The target was a DUF1894 domain-containing protein from a Candidatus Woesearchaeota archaeon.

Target sequence: MIVRRCSTKGAFEAIPEKNINLNLYKIKLKYETIADLPILVLIKYNNYEITCYKNGKLIIRKCEIKEEAEKIANKIYEDAK

Starting antibody Fv, with each chain numbered sequentially: VH: EVKLLESGPGLVQPSQTLSLTCTVSGFSLSRQLFSWVRQPPGKGLEWIAAIASQDIKLYNSALKSRLSINRDTSKSQVFLKMNSLQTEDTAIYFCTRQDLKEKTEYWGPGTMVTVSS VL: DIQMTQSPPSLSASLGDKVTITCQASQDVGVYLAWYQQKPGKAPRQLIRYTSELLLGTPSRFSGSGSGRDFSFSISNVASEDIASYYCLQSVNSYTFGAGTKLEIK

Predicted structure:
Amino acid sequence: MIVRRCSTKGAFEAIPEKNINLNLYKIKLKYETIADLPILVLIKYNNYEITCYKNGKLIIRKCEIKEEAEKIANKIYEDAK
Amino acid sequence: EVKLLESGPGLVQPSQTLSLTCTVSGFSLSRQLFSWVRQPPGKGLEWIAAIASQDIKLYNSALKSRLSINRDTSKSQVFLKMNSLQTEDTAIYFCTRQDLKEKTEYWGPGTMVTVSS
Amino acid sequence: DIQMTQSPPSLSASLGDKVTITCQASQDVGVYLAWYQQKPGKAPRQLIRYTSELLLGTPSRFSGSGSGRDFSFSISNVASEDIASYYCLQSVNSYTFGAGTKLEIK
């Protein structure tokens, strides 16, 4: 997993090292879902807003700390299993 | 109570650009997924475009080169533009809003668009 | 793109019948299939999402089943208010409606 800052202030991008098929349905069951679209879901976790793509890419908003974004990404990937 | 109302030009000529507005009333939570769906007279439904929070946009692949979806959250409006209109674009155009928390989906009454010389 | 083949294009039923409508996807859509009802002159209404989950206000005589590529929608005990066109929708990759099925009461 590679985590890097987005051009948007207060946002990080998490990219899996291998192509994955993220189980968006399991994510929707575990998190408050803001939007449910083909190939992605938008969820809320604490104060964070997270776009979860089917290919495993995550956009984590309202997060200023890289290490916290890494913890969130790992939690999402584990919860999708 | 959430209500959606489409408005548009009614009659347009081929090659012109269609501009549609969906006005949302009755405040909804921050969960905002809006779609445009059209239905040619006597025919089935065709999904066109969607816009979600964070300006996430999706388009029907066959129409993508002619479409633009946008929103103005301060006016509670969603917009659709479609360039290079043809007579085959004649349809009723609906806007719709997904509500995942209430497990419901809201639809406007639709607006008729006729593309004719 | 995923094509949805919906059958039959129309059907005629008597009050109290059970009717079944099918949709076949050109690709695996998992459980991401919805069913819509559209009464004449009205906007569509979603009845079922995720293959078999009834939305709020959907009568229990409506049901959905299937997975992957093959899906069924059934109305038990058909009533006069069920006169409508019915559409399936896949939402795994973009959105694609089936061509629809017109239900008439004979």
């Amino acid at each position: 997993m590679i985590v890097r800052r987005c051009s948007t202030k207060g946002a990080f991008e998490a990219i899996p090292e291998k192509n994955i098929n993220l189980n968006l349905y399991k994510i929707k069951l575990k998190y408050e879902t803001i939007a449910d679209l083909p190939i992605l879901v938008l969820i809320k976790y604490n104060n964070y807003e997270i776009t979860c793509y089917k290919n495993g890419k995550l956009i984590i908003r309202k997060c200023e700390i890289k290490e916290e974004a890494e913890k969130i990404a790992n939690k999402i990937y584990e919860d999708a299993k | 109570e959430v209500k959606l109302l489409e408005s548009g030009p009614g009659l347009v000529q081929p090659s012109q650009t269609l501009s549609l507005t969906c006005t949302v009333s009755g405040f909804s939570l921050s969960r905002q997924l809006f779609s445009w769906v059209r239905q040619p007279p006597g025919k089935g439904l065709e999904w066109i475009a969607a816009i979600a929070s964070q300006d996430i946009k999706l388009y029907n692949s066959a129409l993508k080169s002619r479409l633009s979806i946008n929103r103005d959250t301060s006016k509670s409006q969603v917009f659709l533009k479609m360039n290079s209109l043809q007579t085959e674009d004649t349809a009723i155009y609906f806007c719709t809003r997904q509500d995942l928390k209430e497990k419901t989906e809201y639809w406007g009454p639709g607006t008729m668009v006729t593309v004719s010389s | 793109d995923i094509q949805m083949t919906q059958s039959p294009p129309s059907l005629s039923a008597s009050l109290g019948d059970k009717v079944t409508i099918t949709c076949q996807a050109s690709q695996d859509v998992g459980v991401y299939l919805a069913w819509y009802q559209q009464k004449p002159g009205k906007a569509p209404r979603q009845l079922i999402r995720y293959t078999s989950e009834l939305l709020l206000g959907t009568p229990s005589r409506f049901s959905g089943s299937g997975s992957g590529r093959d899906f069924s929608f059934s109305i038990s005990n058909v009533a006069s208010e069920d006169i409508a066109s019915y559409y399936c929708l896949q939402s795994v990759n973009s959105y694609t409606f089936g061509a629809g099925t017109k239900l008439e009461i004979k």

Nothing here rests on binding measurements; every structure and outcome was predicted.

## Mutant 1: CDR-H1 and H3

For heavy Ser30Val/Leu100Pro, the model expected binding to fall relative to the starting design, which remained the incumbent. Heavy Ser30 had only grazed target Ile34, while heavy Leu100 had rested against target Thr33, Ala35 and Asp36. The mutant could not be placed reliably, so its contacts were unknown. Proline may have cost that packing or bent the loop, but neither substitution was tested alone.

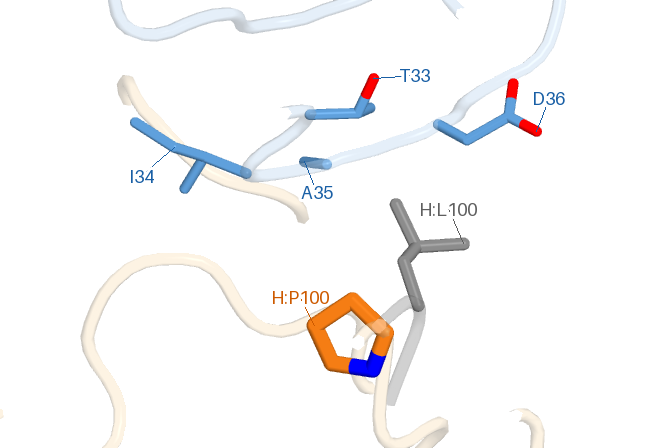
Heavy Leu100Pro overlaid on the earlier pose, with the old side chain gray, the new one orange and target Thr33 to Asp36 blue. These views use one predicted model apiece and draw its polar contacts as dashes; the text follows the consensus of the predictions, so the two can differ.

## Mutant 2: CDR-L3

Light Ser91Tyr/Val92Asn was worth a look, because it hardly moved predicted binding. Light position 91 skimmed target Pro38 as either residue. Light Asn92 hydrogen-bonded to target Lys54, which valine had scarcely reached. Elsewhere, heavy Arg31 lost its salt bridge to target Glu32 and light Tyr50 its hydrogen bond to target Lys28, perhaps cancelling the gain. The pair was not kept.

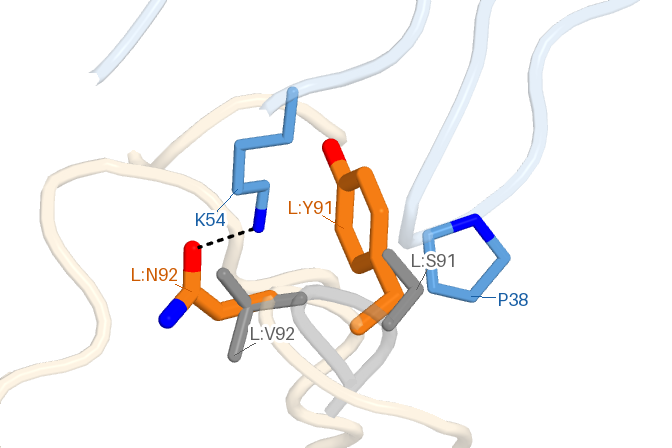
Light Ser91Tyr/Val92Asn with target Pro38 and Lys54.

## Mutant 3: CDR-H3 and L3

According to the prediction, heavy Leu100Val/light Ser94Ala bound worse than the incumbent and was dropped. Light Ser94 had made only marginal contact with target Pro38, whereas heavy Leu100 had covered target Thr33, Ala35 and Asp36. No trustworthy pose emerged, leaving the cause open.

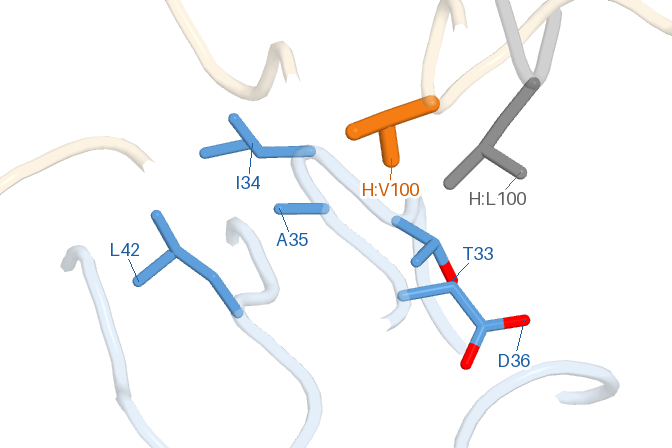
Heavy Leu100Val overlaid on the earlier pose, with target Thr33 to Asp36 and Leu42.

## Mutant 4: CDR-H2

With heavy Gln54Tyr applied, predicted binding was greatly enhanced, and this mutant became the incumbent. Glutamine had leaned on target Leu42 and Arg61 and hydrogen-bonded to target Glu49 and Arg61. Tyrosine gave up the Arg61 hydrogen bond, kept the rest and added packing against Glu49. Its broad ring and polar tip plausibly suited these strands, where hydrophobic and charged side chains sat together.

Other contacts shifted too. Heavy Arg31 left target Glu32 and Ile34 for a salt bridge with target Glu49, close to the like charge of target Lys62. Heavy Gln98 gained a hydrogen bond to the backbone of target Asp36, and heavy Leu58 came off target Leu37.

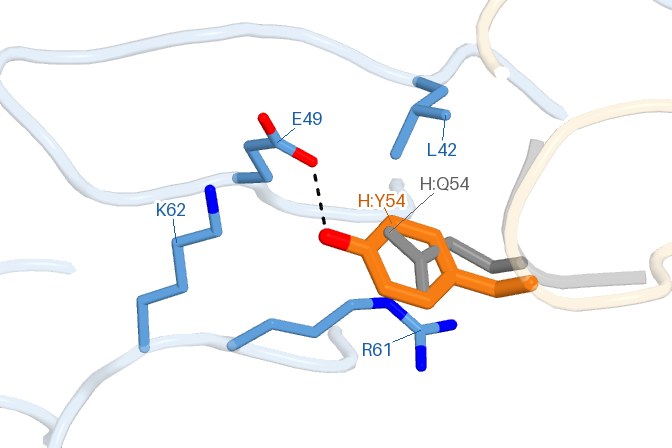
Heavy Gln54Tyr with target Leu42, Glu49, Arg61 and Lys62.

## Mutant 5: CDR-L3

The light Ser91Asn mutant's predicted affinity decreased, so serine stayed. Both residues merely brushed target Pro38, which offered no local explanation. The only new feature was heavy Arg31 approaching target Lys44, a possible source of repulsion.

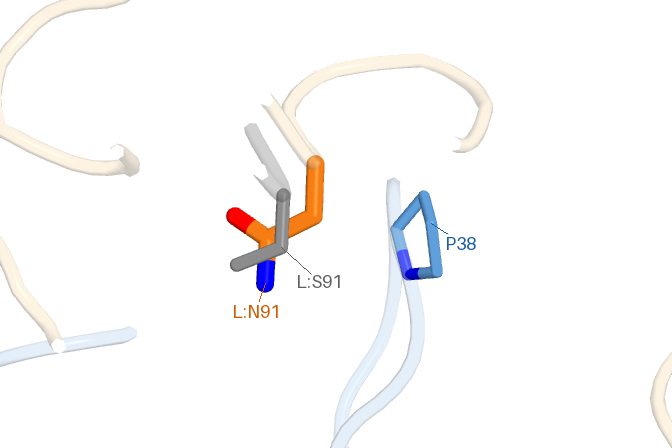
Light Ser91Asn beside target Pro38.

## Mutant 6: CDR-H2 and L3

For heavy Ala50Leu/light Ser91Met, the model expected binding to fall sharply, and the incumbent stood. Heavy Leu50 packed against target Leu37, which alanine had hardly reached, while light Met91 stayed at the fringe of target Pro38. However, heavy Gln98 lost its bond to target Asp36, and light Tyr50 its packing against target Tyr25. The added bulk may have unsettled the fit elsewhere.

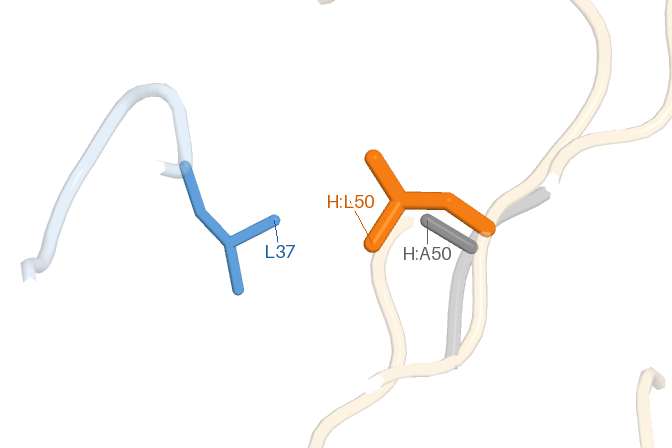
Heavy Ala50Leu beside target Leu37.

## Mutant 7: CDR-H2

Heavy Tyr54Arg/Ile56Leu deserved a look, because it severely impaired modelled binding. Heavy Arg54 kept contact with target Leu42 and formed a salt bridge with target Glu49, but put a positive charge beside target Arg61, where the ring had packed. Heavy position 56 switched from target Leu40 to Leu42. Heavy Arg31 returned to its original partners, and the heavy Gln98 bond vanished. A new salt bridge was probably poor compensation for repulsion and lost packing, and the pair was discarded.

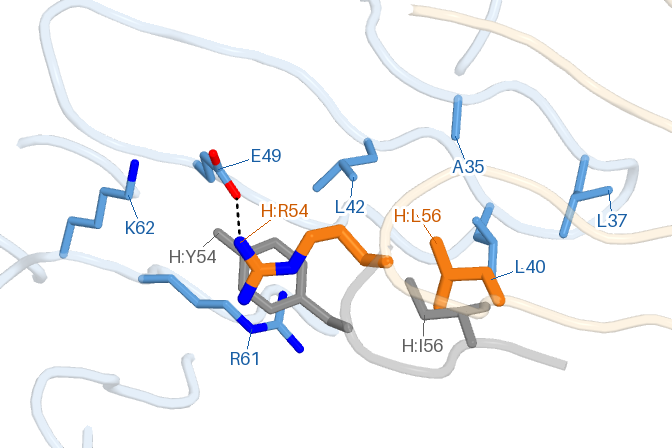
Heavy Tyr54Arg/Ile56Leu with target Leu40, Leu42, Glu49 and Arg61.

## Mutant 8: CDR-H3 and L3

According to the prediction, heavy Leu100Val/light Val92Glu bound better than the incumbent, and both substitutions were carried forward. The shorter heavy Val100 held on to target Thr33 but released Ala35 and Asp36. Light Glu92 turned a glancing contact into a salt bridge with Lys54 in a target loop. That charge pair was the likelier source of the gain, since heavy Leu100Val had also appeared in the poorer mutant 3, but it was never isolated.

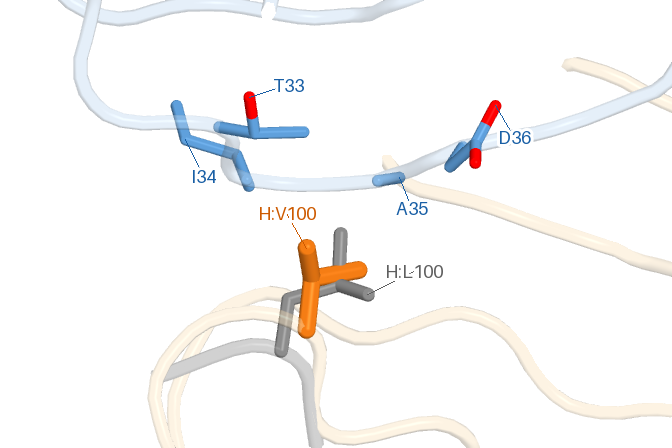
Heavy Leu100Val with target Thr33 to Asp36.

## Mutant 9: CDR-H2 and L2

With heavy Tyr54Thr/light Tyr50Asn applied, computed binding was greatly reduced, and both tyrosines stayed. Heavy Tyr54 had covered target Leu42, Glu49 and Arg61, and light Tyr50 target Tyr25, Lys28 and Asp36, each also making a hydrogen bond. The mutant gave no dependable pose. Small polar residues presumably could not replace the rings, though their separate costs were unknown.

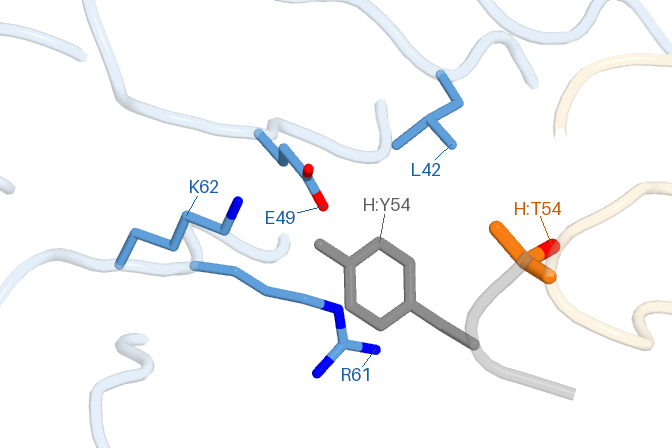
Heavy Tyr54Thr with target Leu42, Glu49 and Arg61.

## Mutant 10: CDR-H1 and H2

The heavy Leu33Arg/Ile56Pro mutant's predicted affinity decreased steeply, and it was set aside. Heavy Arg33 kept leucine's contact with target Leu37 and added a salt bridge to target Asp36. Heavy Pro56 retained target Leu40 and reached Leu37. Yet Asp36 lost its hydrogen bonds from heavy Gln98 and light Tyr50, and light-chain bonds to target Lys28 and Lys54 were rearranged. Arginine may have displaced better partners of Asp36, or proline may have strained CDR-H2.

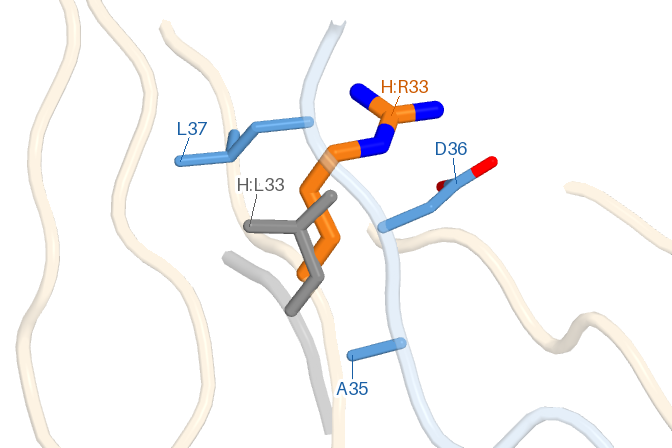
Heavy Leu33Arg with target Ala35, Asp36 and Leu37.

## Mutant 11: CDR-H1 and L2

For heavy Arg31Tyr/light Tyr50Arg, the model expected a large fall in binding, so neither was kept. Heavy Tyr31 still lay against target Ile34 but could not form the salt bridge to target Glu49. Light Arg50 retained target Tyr25, lost target Asp36 and brought positive charge near target Lys28. The heavy Gln98 bond also disappeared. Poorer charge matching at both sites was a plausible cause.

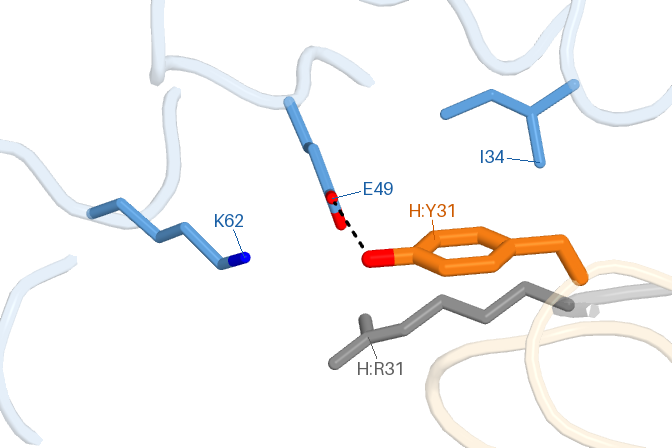
Heavy Arg31Tyr with target Ile34, Glu49 and Lys62.

## Mutant 12: CDR-H2 and L1

Heavy Leu58Tyr/light Tyr32Glu was worth a look, because it improved predicted binding and became the incumbent. Light Tyr32 had hydrogen-bonded to Lys28 and the Tyr25 backbone in a target helix. Light Glu32 instead formed a salt bridge with Lys28, despite the nearby negative charge of target Asp36. Heavy Tyr58 abandoned leucine's packing against target Pro38 and only grazed Leu37.

Meanwhile, heavy Lys101 settled against target Glu32, and light Tyr50 lost its packing against Asp36. The salt bridge seemed the likeliest benefit, although the substitutions were not separated.

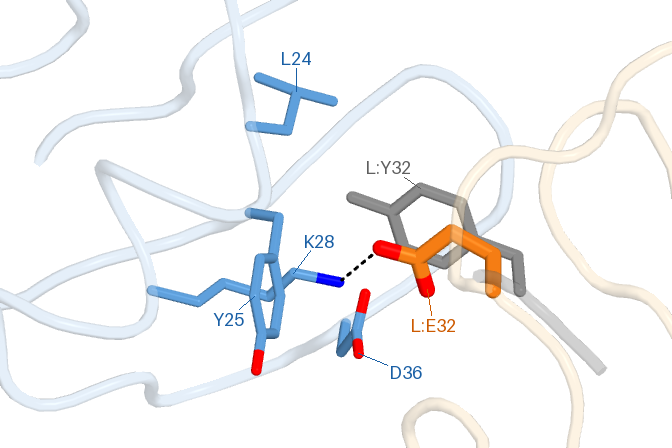
Light Tyr32Glu with target Tyr25, Lys28 and Asp36.

## Mutant 13: CDR-H2 and L3

According to the prediction, heavy Tyr54Ser/light Glu92Gln bound far worse than the incumbent, which stayed. Of the ring's contacts with target Leu42, Glu49 and Arg61, heavy Ser54 kept only a faint touch on Leu42. Neutral light Gln92 lost the salt bridge to target Lys54. Both losses probably mattered, in unknown proportions.

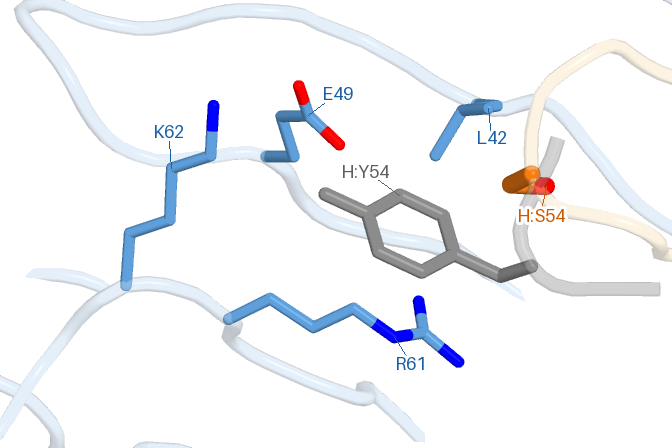
Heavy Tyr54Ser with target Leu42, Glu49 and Arg61.

## Mutant 14: CDR-H3 and L3

With heavy Lys101Gln/light Asn93Leu applied, modelled binding was roughly maintained. Heavy Gln101 still rested on target Glu32 and added a hydrogen bond to the backbone of target Thr33. Light Leu93 packed against target Lys54, whereas asparagine had only skirted target Pro38 and Ile39, and heavy Tyr58 reached Pro38. The contacts did not explain why these additions brought no gain, and the incumbent stood.

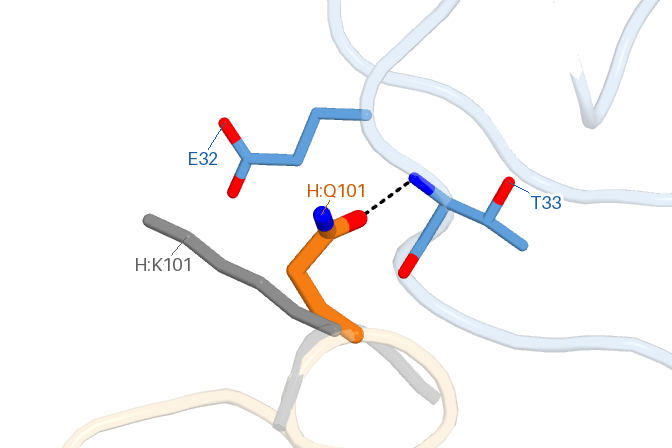
Heavy Lys101Gln with target Glu32 and Thr33.

## Mutant 15: CDR-L3

The light Ser94Asn mutant's computed affinity was about unchanged, and serine was retained. Neither residue did more than brush target Pro38. Neighbouring light Asn93 gained a hydrogen bond to target Lys54, perhaps worth little because that lysine already had a charged partner.

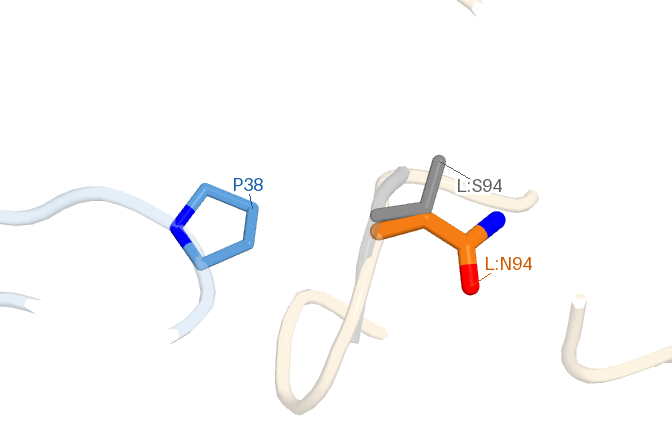
Light Ser94Asn beside target Pro38.

## Mutant 16: CDR-H2

For heavy Ser53Leu, the model expected binding to hold about level. Serine had lain at the margins of target Ile34 and Leu42, and leucine packed against the latter. Heavy Tyr54 already covered Leu42, so there may have been little left to gain. The substitution was not kept.

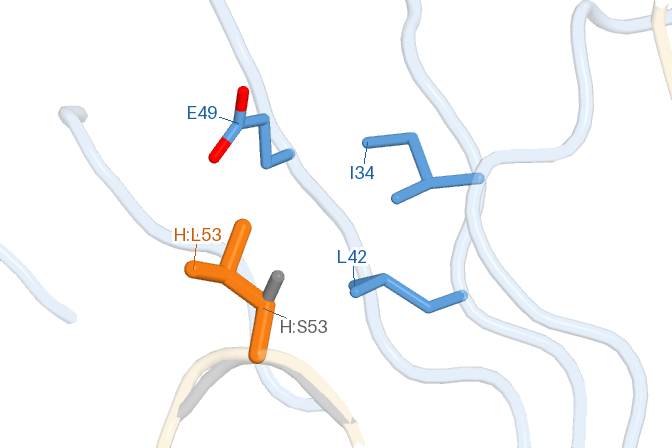
Heavy Ser53Leu with target Ile34, Leu42 and Glu49.

## Mutant 17: CDR-H1 and H3

Heavy Arg31Lys/Lys101Ala merited a look, because it left predicted binding much the same. Heavy Lys31 reproduced arginine's salt bridge to target Glu49 and its proximity to target Lys62, suggesting that either cation served. Heavy Ala101 lost the packing against target Glu32 and only grazed Thr33, apparently at little cost. The incumbent stayed.

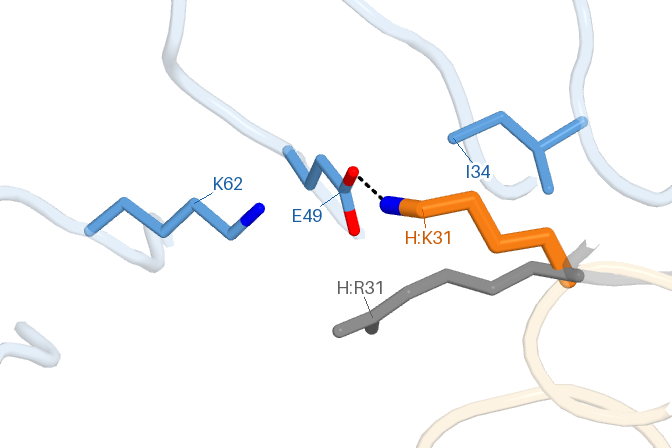
Heavy Arg31Lys with target Ile34, Glu49 and Lys62.

## The resulting design and its interface

The best design was mutant 12, carrying heavy Gln54Tyr/Leu58Tyr/Leu100Val and light Tyr32Glu/Val92Glu. It was predicted to bind far better than the start, with a confidently modelled interface.

Final sequence: VH: EVKLLESGPGLVQPSQTLSLTCTVSGFSLSRQLFSWVRQPPGKGLEWIAAIASYDIKYYNSALKSRLSINRDTSKSQVFLKMNSLQTEDTAIYFCTRQDVKEKTEYWGPGTMVTVSS VL: DIQMTQSPPSLSASLGDKVTITCQASQDVGVELAWYQQKPGKAPRQLIRYTSELLLGTPSRFSGSGSGRDFSFSISNVASEDIASYYCLQSENSYTFGAGTKLEIK

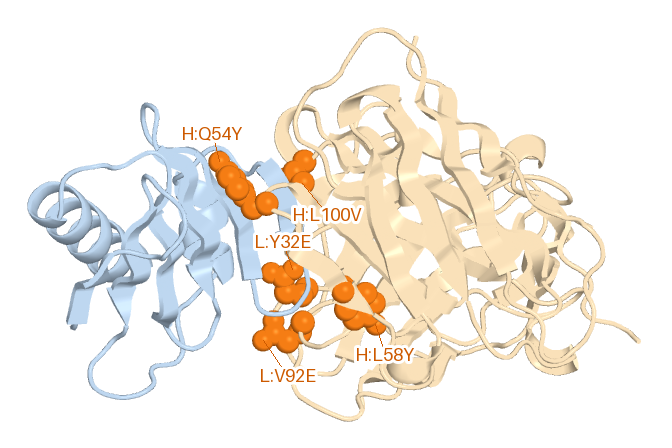
The final complex, with the target pale blue, the binder pale orange and side chains that differ from the start as orange spheres.

Above all, the predictions favored tyrosine at heavy 54, against target Leu42, Glu49 and Arg61. It was the only substitution shown to help on its own. They also favored glutamates at light 32 and 92, opposite target Lys28 and Lys54, though each arrived with a second substitution.

Around these, the favored interface kept a cation at heavy 31 for target Glu49 and a tyrosine at light 50 for target Tyr25, Lys28 and Asp36. Hydrophobic packing came from heavy Leu33, Ile56 and Val100 on target Leu37, Leu40 and Thr33, and from the unvaried light Val31 and Tyr95 on target Tyr25 and Pro38. Heavy 53 and 101 and light 93 and 94 tolerated the changes tried without rewarding them.

The predictions disfavored asparagine at light 91. On the weaker evidence of double mutants, they also argued against small residues or arginine at heavy 54 and light 50, proline at heavy 56 or 100, and added bulk at heavy 33 or 50 that came with lost hydrogen bonds to target Asp36.